Q: What is the target?

A: It is a GTP pyrophosphokinase from Eubacteriales, or possibly one domain of it.

Q: The target sequence is MLDQAIQIAETALAGMKGPDEGSYFEHARRVMEQMDTEEEKTVAILHDVVEDGDLSLKDLQNAGFPRNVVEAVGQLTKRPDMTYFEYIDDISCNPLAAKVKIAEILDNQDEPRVKKMSFCTFNLEERMKRSLEILKQGIEANTR

The starting design, a 64-residue minibinder, is SRDEKRREILERLYRKYRGALRIILNMLIDIVDEGRVSDETLRRMVREVIEIFGVEELREVLRQ

This is the structural model for those sequences.
Amino acid sequence: MLDQAIQIAETALAGMKGPDEGSYFEHARRVMEQMDTEEEKTVAILHDVVEDGDLSLKDLQNAGFPRNVVEAVGQLTKRPDMTYFEYIDDISCNPLAAKVKIAEILDNQDEPRVKKMSFCTFNLEERMKRSLEILKQGIEANTR
Amino acid sequence: SRDEKRREILERLYRKYRGALRIILNMLIDIVDEGRVSDETLRRMVREVIEIFGVEELREVLRQ
């Protein structure tokens, strides 16, 4: 399962780099490395592969990934009609997806260019903090 | 409308970029949708993102 997911993510994200430095596959790998279980690592490495439009949730289902993995990846894929906090609220209902999203936000907080921003910093930090609060509360409410 | 055109540009860039820039682009989309900041404030935010991340395509937002 996990080895197949890594291969799919490496292929789907191959050669993709943002102006912000690193390869998108290496971002996915950093998030995966913060996870504990094979399911969590699988969701983490796959969390961005659907958003570029080259793969669908059906493609992941047809590849044999469990329903809970496919569902979590789907929640992590923001639809254009959602506000950011609607997207966060939906994720917070699923501890598997929420744990991955927390790790993604934490990885993004360490991005050096984010730290250089002065005018946008207050709003960006506030959104990240509020997102983390919502996600942590969701995990607590849904893992008992 | 100007807000609709800005949103379309920001959505296209959101799909192109990943990582911290994607989070920033989501923030800009929500600001446009909510309409709670002035045009001047939005332009200053966009200019800062262009300067620090080098995303020249965001100048399309400024042209609206």

Where does it sit?

A: Its three helices lie against target helices and loops. The site includes acidic D48 and E51, basic K78, R113 and R127, and nonpolar or aromatic Y84, M117, L124 and M128. All structures and outcomes here are computed predictions, untested by experiment. Each round alters the template, meaning the best design so far.

Q: What happens with I to R at position 24 and D to E at position 30, both in helix 2?

A: The predicted effect is strongly negative, so the template stays. Binder I24 rests against target M117 and L124, while D30 hydrogen-bonds to the backbone of target Y84 and pairs with R127. The variant cannot be placed reliably, leaving its contacts unknown. A charge in a nonpolar patch is a plausible cause, though either substitution could be responsible.

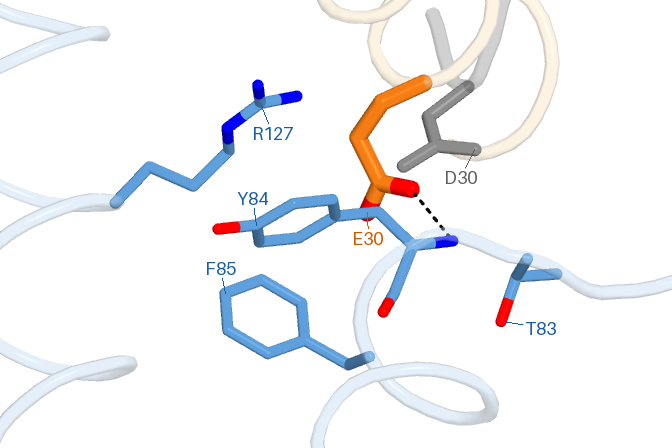
D to E at position 30 near target Y84 and R127, with the old side chain gray, the new orange and target residues blue. Only one of the repeated predictions is pictured each time, with dashes for its possible hydrogen bonds; a bond that most other predictions lack is treated as absent in the text.

Q: And E to K at position 11 in helix 1, with R to K at position 44 in helix 3?

A: Predicted binding is essentially unchanged, and neither is kept. Binder E11 leans on target P80 and R44 on target F119, whereas the lysines only graze P80 and T121. The original contacts appear dispensable.

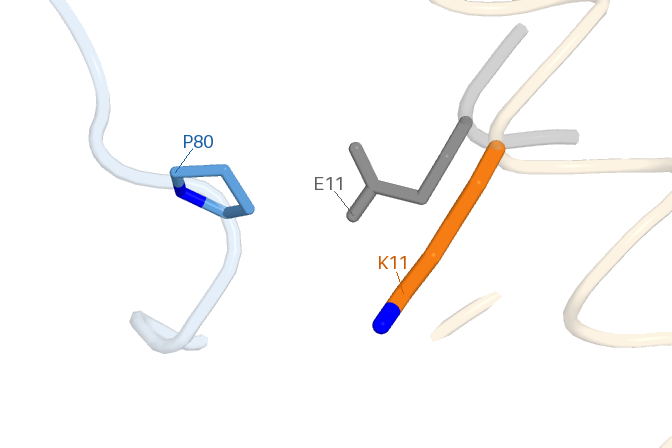
E to K at position 11 beside target P80.

Q: What about K to R at position 16 in helix 1 and E to S at position 48 in helix 3?

A: The predicted effect is about neutral, leaving the template as it is. Either basic residue at 16 just brushes the target. Binder E48 packs along target M117 to C120 and hydrogen-bonds to that stretch, while serine scarcely reaches M117. The contacts do not explain why this loss costs so little.

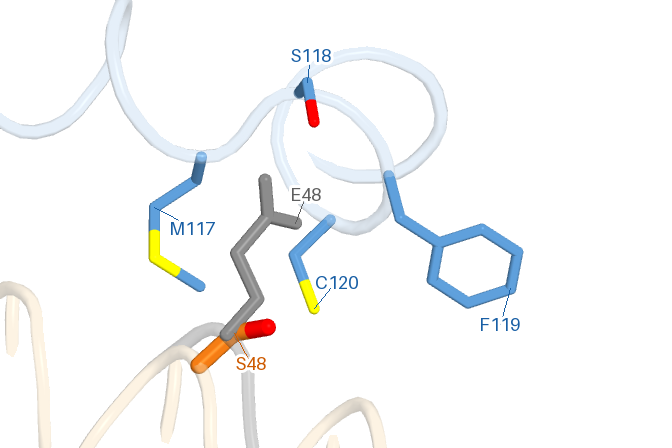
E to S at position 48 beside target M117, S118, F119 and C120.

Q: How do I to F at position 23 and D to M at position 30 fare in helix 2?

A: This design is expected to be a much stronger binder and becomes the template. Phenylalanine keeps isoleucine's contacts with target N108 and M128 and also reaches V114. Methionine trades aspartate's hydrogen bond and salt bridge for packing against target Y84 and R127. Burying more nonpolar surface probably helps, but the credit belongs to the pair.

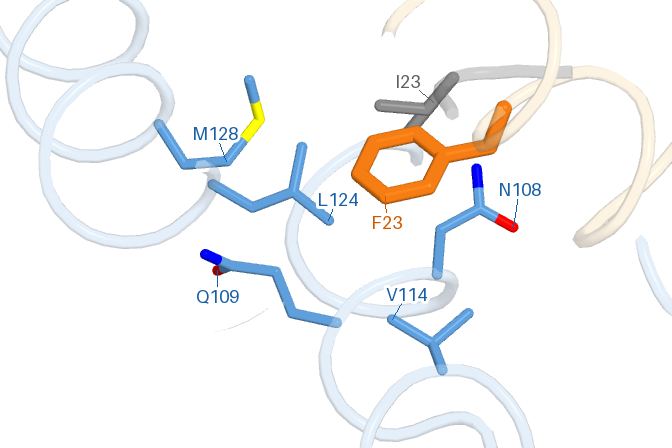
I to F at position 23 among target N108, V114 and M128.

Q: What comes of E to K at position 34 in helix 2 and V to Y at position 55, in the loop after helix 3?

A: They are predicted to impair binding severely and are dropped. Binder E34 forms a salt bridge with target R127, and lysine puts a positive charge there instead. Valine and tyrosine at 55 both touch target P19, so repulsion is the more evident explanation.

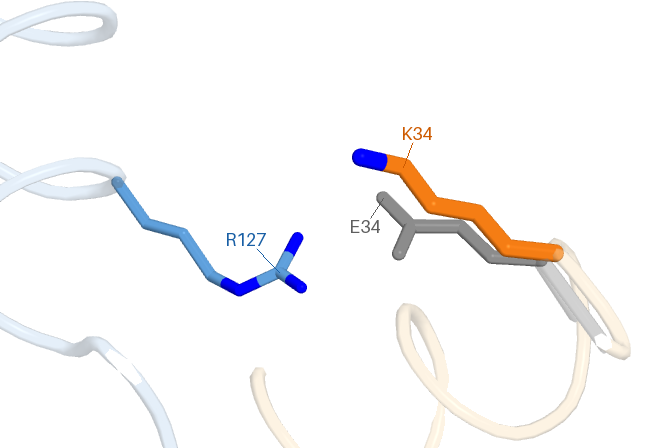
E to K at position 34 beside target R127.

Q: And I to L at position 31 in helix 2, with T to V at position 41 in helix 3?

A: Predicted binding is improved, and both enter the template. Neither old residue holds a lasting target contact in the preceding model. Now binder L31 meets target L124, V41 meets target F122, and binder M45 also reaches L124. Together they seem to extend the hydrophobic interface.

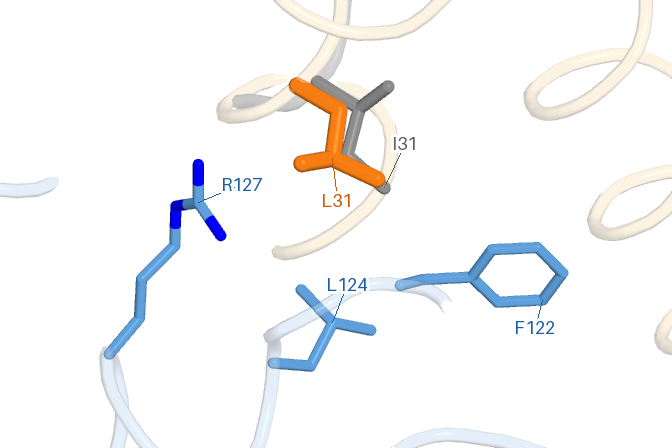
I to L at position 31 near target F122, L124 and R127.

Q: What about V to Y at position 41 and E to L at position 48, both in helix 3?

A: The pair is predicted to diminish binding sharply and is set aside. Tyrosine loses valine's contact with target F122, only skimming T121 and N123. Leucine still touches target M117 but cannot make glutamate's hydrogen bonds to S118. Since serine at 48 is tolerated earlier, a poorly fitting tyrosine may matter more than those bonds.

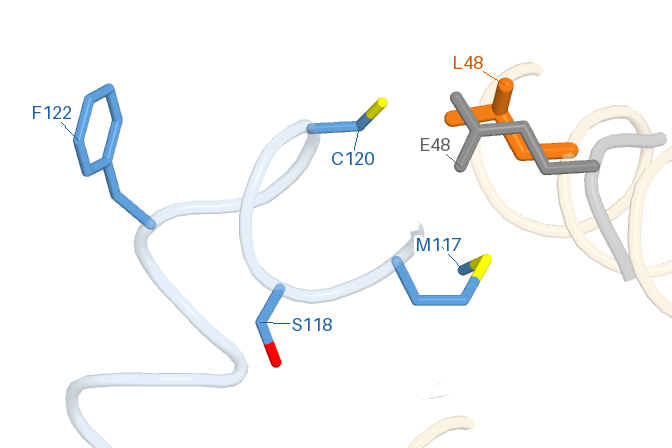
E to L at position 48 near target M117 and S118.

Q: What happens with F to E at position 23 and M to D at position 30?

A: The result is expected to be a weaker binder, so the template holds. Glutamate leaves the target's N108, V114 and M128, hydrogen-bonding to Y84 and pairing with K101, but close to acidic E104. Aspartate bridges to target R127 and gives up methionine's packing on Y84 and F85. The polar contacts apparently fail to repay the lost burial.

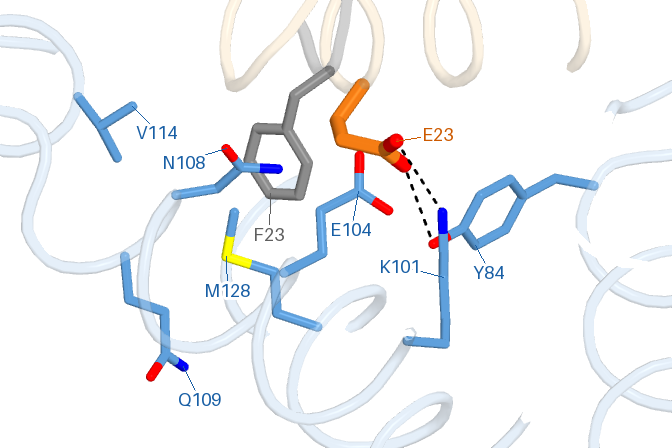
F to E at position 23 near target Y84, K101, E104, N108, V114 and M128.

Q: And Y to K at position 17, in the loop after helix 1, with F to W at position 53 in helix 3?

A: Predicted binding is reduced, and neither is retained. Binder Y17 covers target G18 and P19, while lysine hardly meets even Y24. Tryptophan keeps phenylalanine's contact with target R113 and adds D20, V114 and M117. Losing the tyrosine may outweigh that gain, or the larger ring may fit badly.

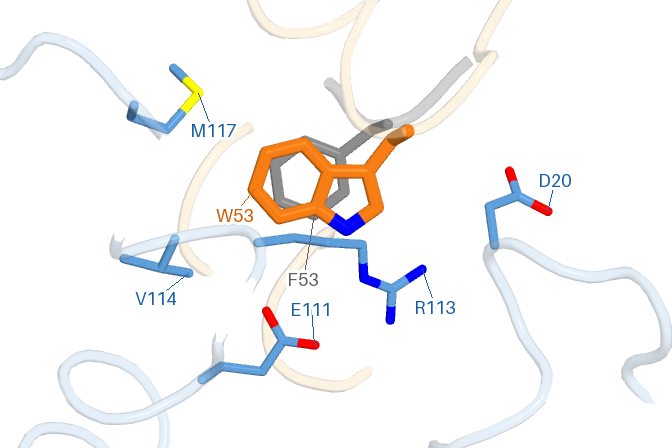
F to W at position 53 near target D20, R113, V114 and M117.

Q: How do R to G at position 22 and M to D at position 30 fare in helix 2?

A: The predicted effect is heavily negative, and the template stands. Glycine removes the binder's salt bridges from position 22 to target D48 and E51, and may destabilize the helix. Aspartate regains its bonds to target R127 and the Y84 backbone but loses methionine's packing on Y84 and F85. Both changes could contribute.

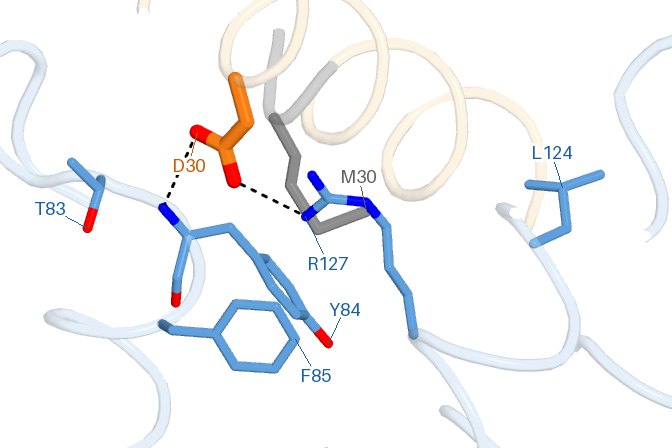
M to D at position 30 near target Y84, F85 and R127.

Q: What about N to L at position 26 in helix 2 and I to A at position 52 in helix 3?

A: These are predicted to boost binding and are carried forward. Asparagine touches target K78, and leucine adds the rings of Y84 and Y87, suitable neighbors for a nonpolar side chain. Alanine gives up isoleucine's contacts with target K116 and M117, but stays against R113 and hydrogen-bonds to it through the backbone. Binder I24 and L28 also meet target F122, suggesting a closer overall fit.

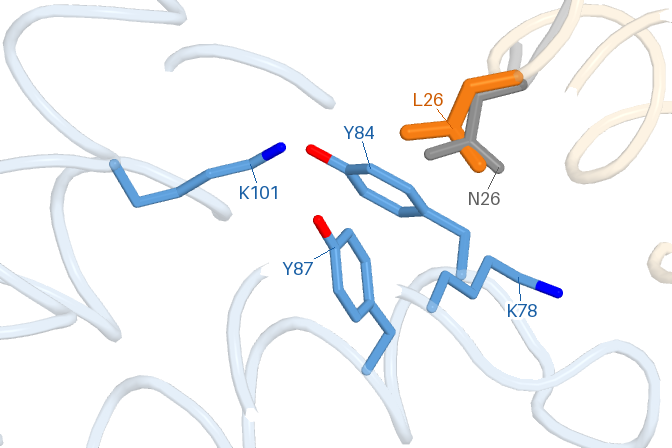
N to L at position 26 near target K78, Y84 and Y87.

Q: And F to L at position 23 in helix 2, with R to Y at position 44 in helix 3?

A: This variant is expected to be a far weaker binder and is discarded. Leucine retains target N108 and M128 but loses V114. Where arginine only grazes target T121, tyrosine lies against F122, and binder I24, L28 and L31 all lose that ring. The leucine may underfill its space, or the tyrosine may disturb the packing.

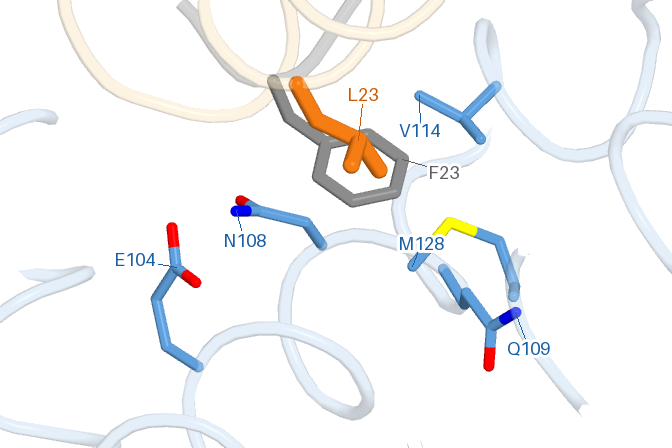
F to L at position 23 among target N108, V114 and M128.

Q: What comes of M to Q at position 30 and V to T at position 55?

A: They are predicted to impair binding, so the template remains. Glutamine keeps methionine's contacts with target Y84, F85 and R127, adding a hydrogen bond to R127. Threonine sits more firmly on target P19 than valine. These contacts do not explain the decline, though burying polar groups may carry a cost.

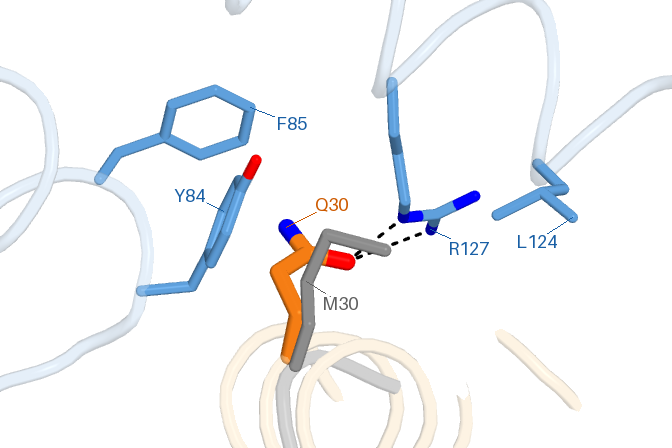
M to Q at position 30 near target Y84, F85 and R127.

Q: What about Y to E at position 14 in helix 1 and A to V at position 52 in helix 3?

A: Predicted binding is reduced, and both are left behind. Binder Y14 lies along target K78, but glutamate makes no stable contact despite its complementary charge. Valine adds target M117 while losing alanine's backbone hydrogen bond to R113. Either loss might account for the result.

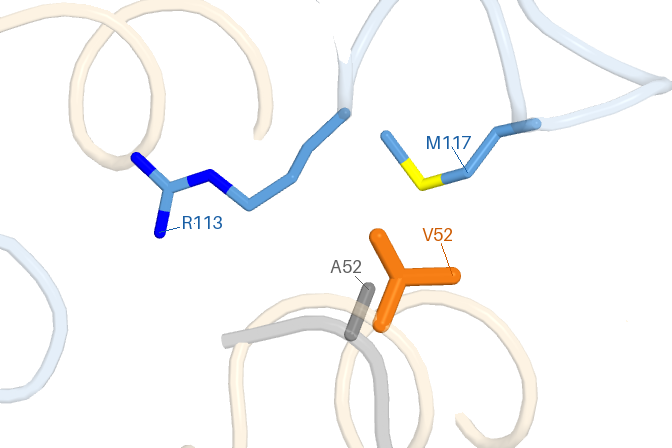
A to V at position 52 beside target R113 and M117.

Q: And R to I at position 7 in helix 1, with R to H at position 22 in helix 2?

A: Predicted binding is about the same, so the template is kept. Isoleucine loses arginine's hydrogen bonds to the backbone of target P80 and M82, but also removes a positive charge near K78, perhaps offsetting the loss. Histidine only brushes target D48, so the salt bridge from binder R22 appears nonessential.

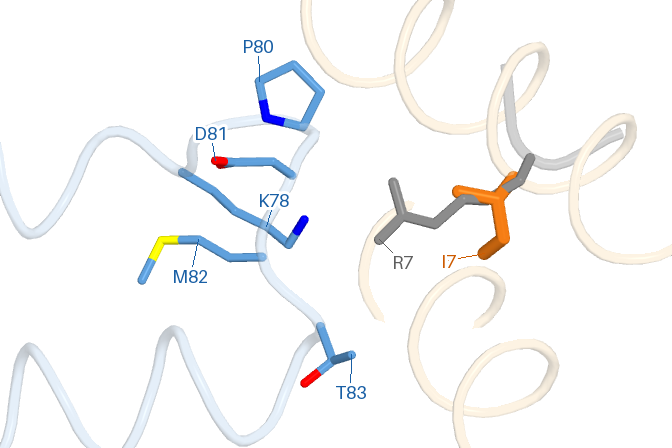
R to I at position 7 near target K78, P80 and M82.

Q: How do A to S at position 20 and R to K at position 22 fare in helix 2?

A: The predicted effect is negative, and they are not adopted. Serine keeps alanine's contact with target E111 and adds a hydrogen bond to N108. Lysine moves the salt bridge from target D48 to E51. Meanwhile binder F23 loses target V114, so a shift in helix 2 may outweigh the new bond.

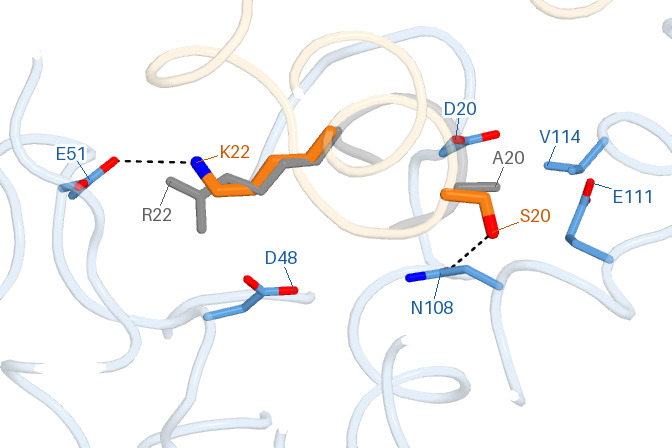
A to S at position 20 and R to K at position 22 near target D48, E51, N108 and E111.

Q: Which design is best overall?

A: The template from round 11, which adds F23, L26, M30, L31, V41 and A52 to the start and is expected to be a much stronger binder, with a confidently modelled interface.

Its sequence is SRDEKRREILERLYRKYRGALRFILLMLIMLVDEGRVSDEVLRRMVREVIEAFGVEELREVLRQ

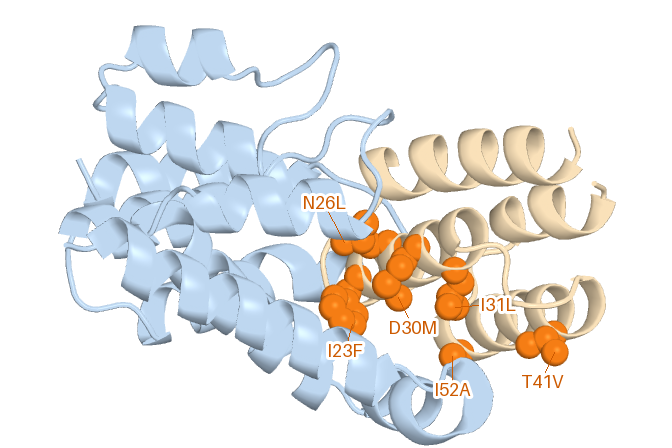
The final complex, with the target pale blue, the binder pale orange and side chains that differ from the start as orange spheres.

Q: What does this target want from a binder?

A: The predictions favor a hydrophobic face on helix 2, with the caution that every substitution comes paired with another. That means phenylalanine at 23 against target V114 and M128, leucine at 26 against Y84 and Y87, and methionine at 30 against Y84, F85 and R127. Aliphatic residues at binder positions 24, 28 and 31 gather around target F122.

Around that core, they favor glutamate at 34 facing target R127, tyrosines at 14 and 17, valine at 41, and alanines at 20 and 52. Binder positions 7, 11 and 16 look more forgiving.

They disfavor charged or polar replacements at 23, 24 and 30, lysine at 34, glycine at 22, and tyrosine at 41 or 44. Extra hydrogen bonds and salt bridges do not appear to compensate for lost nonpolar packing.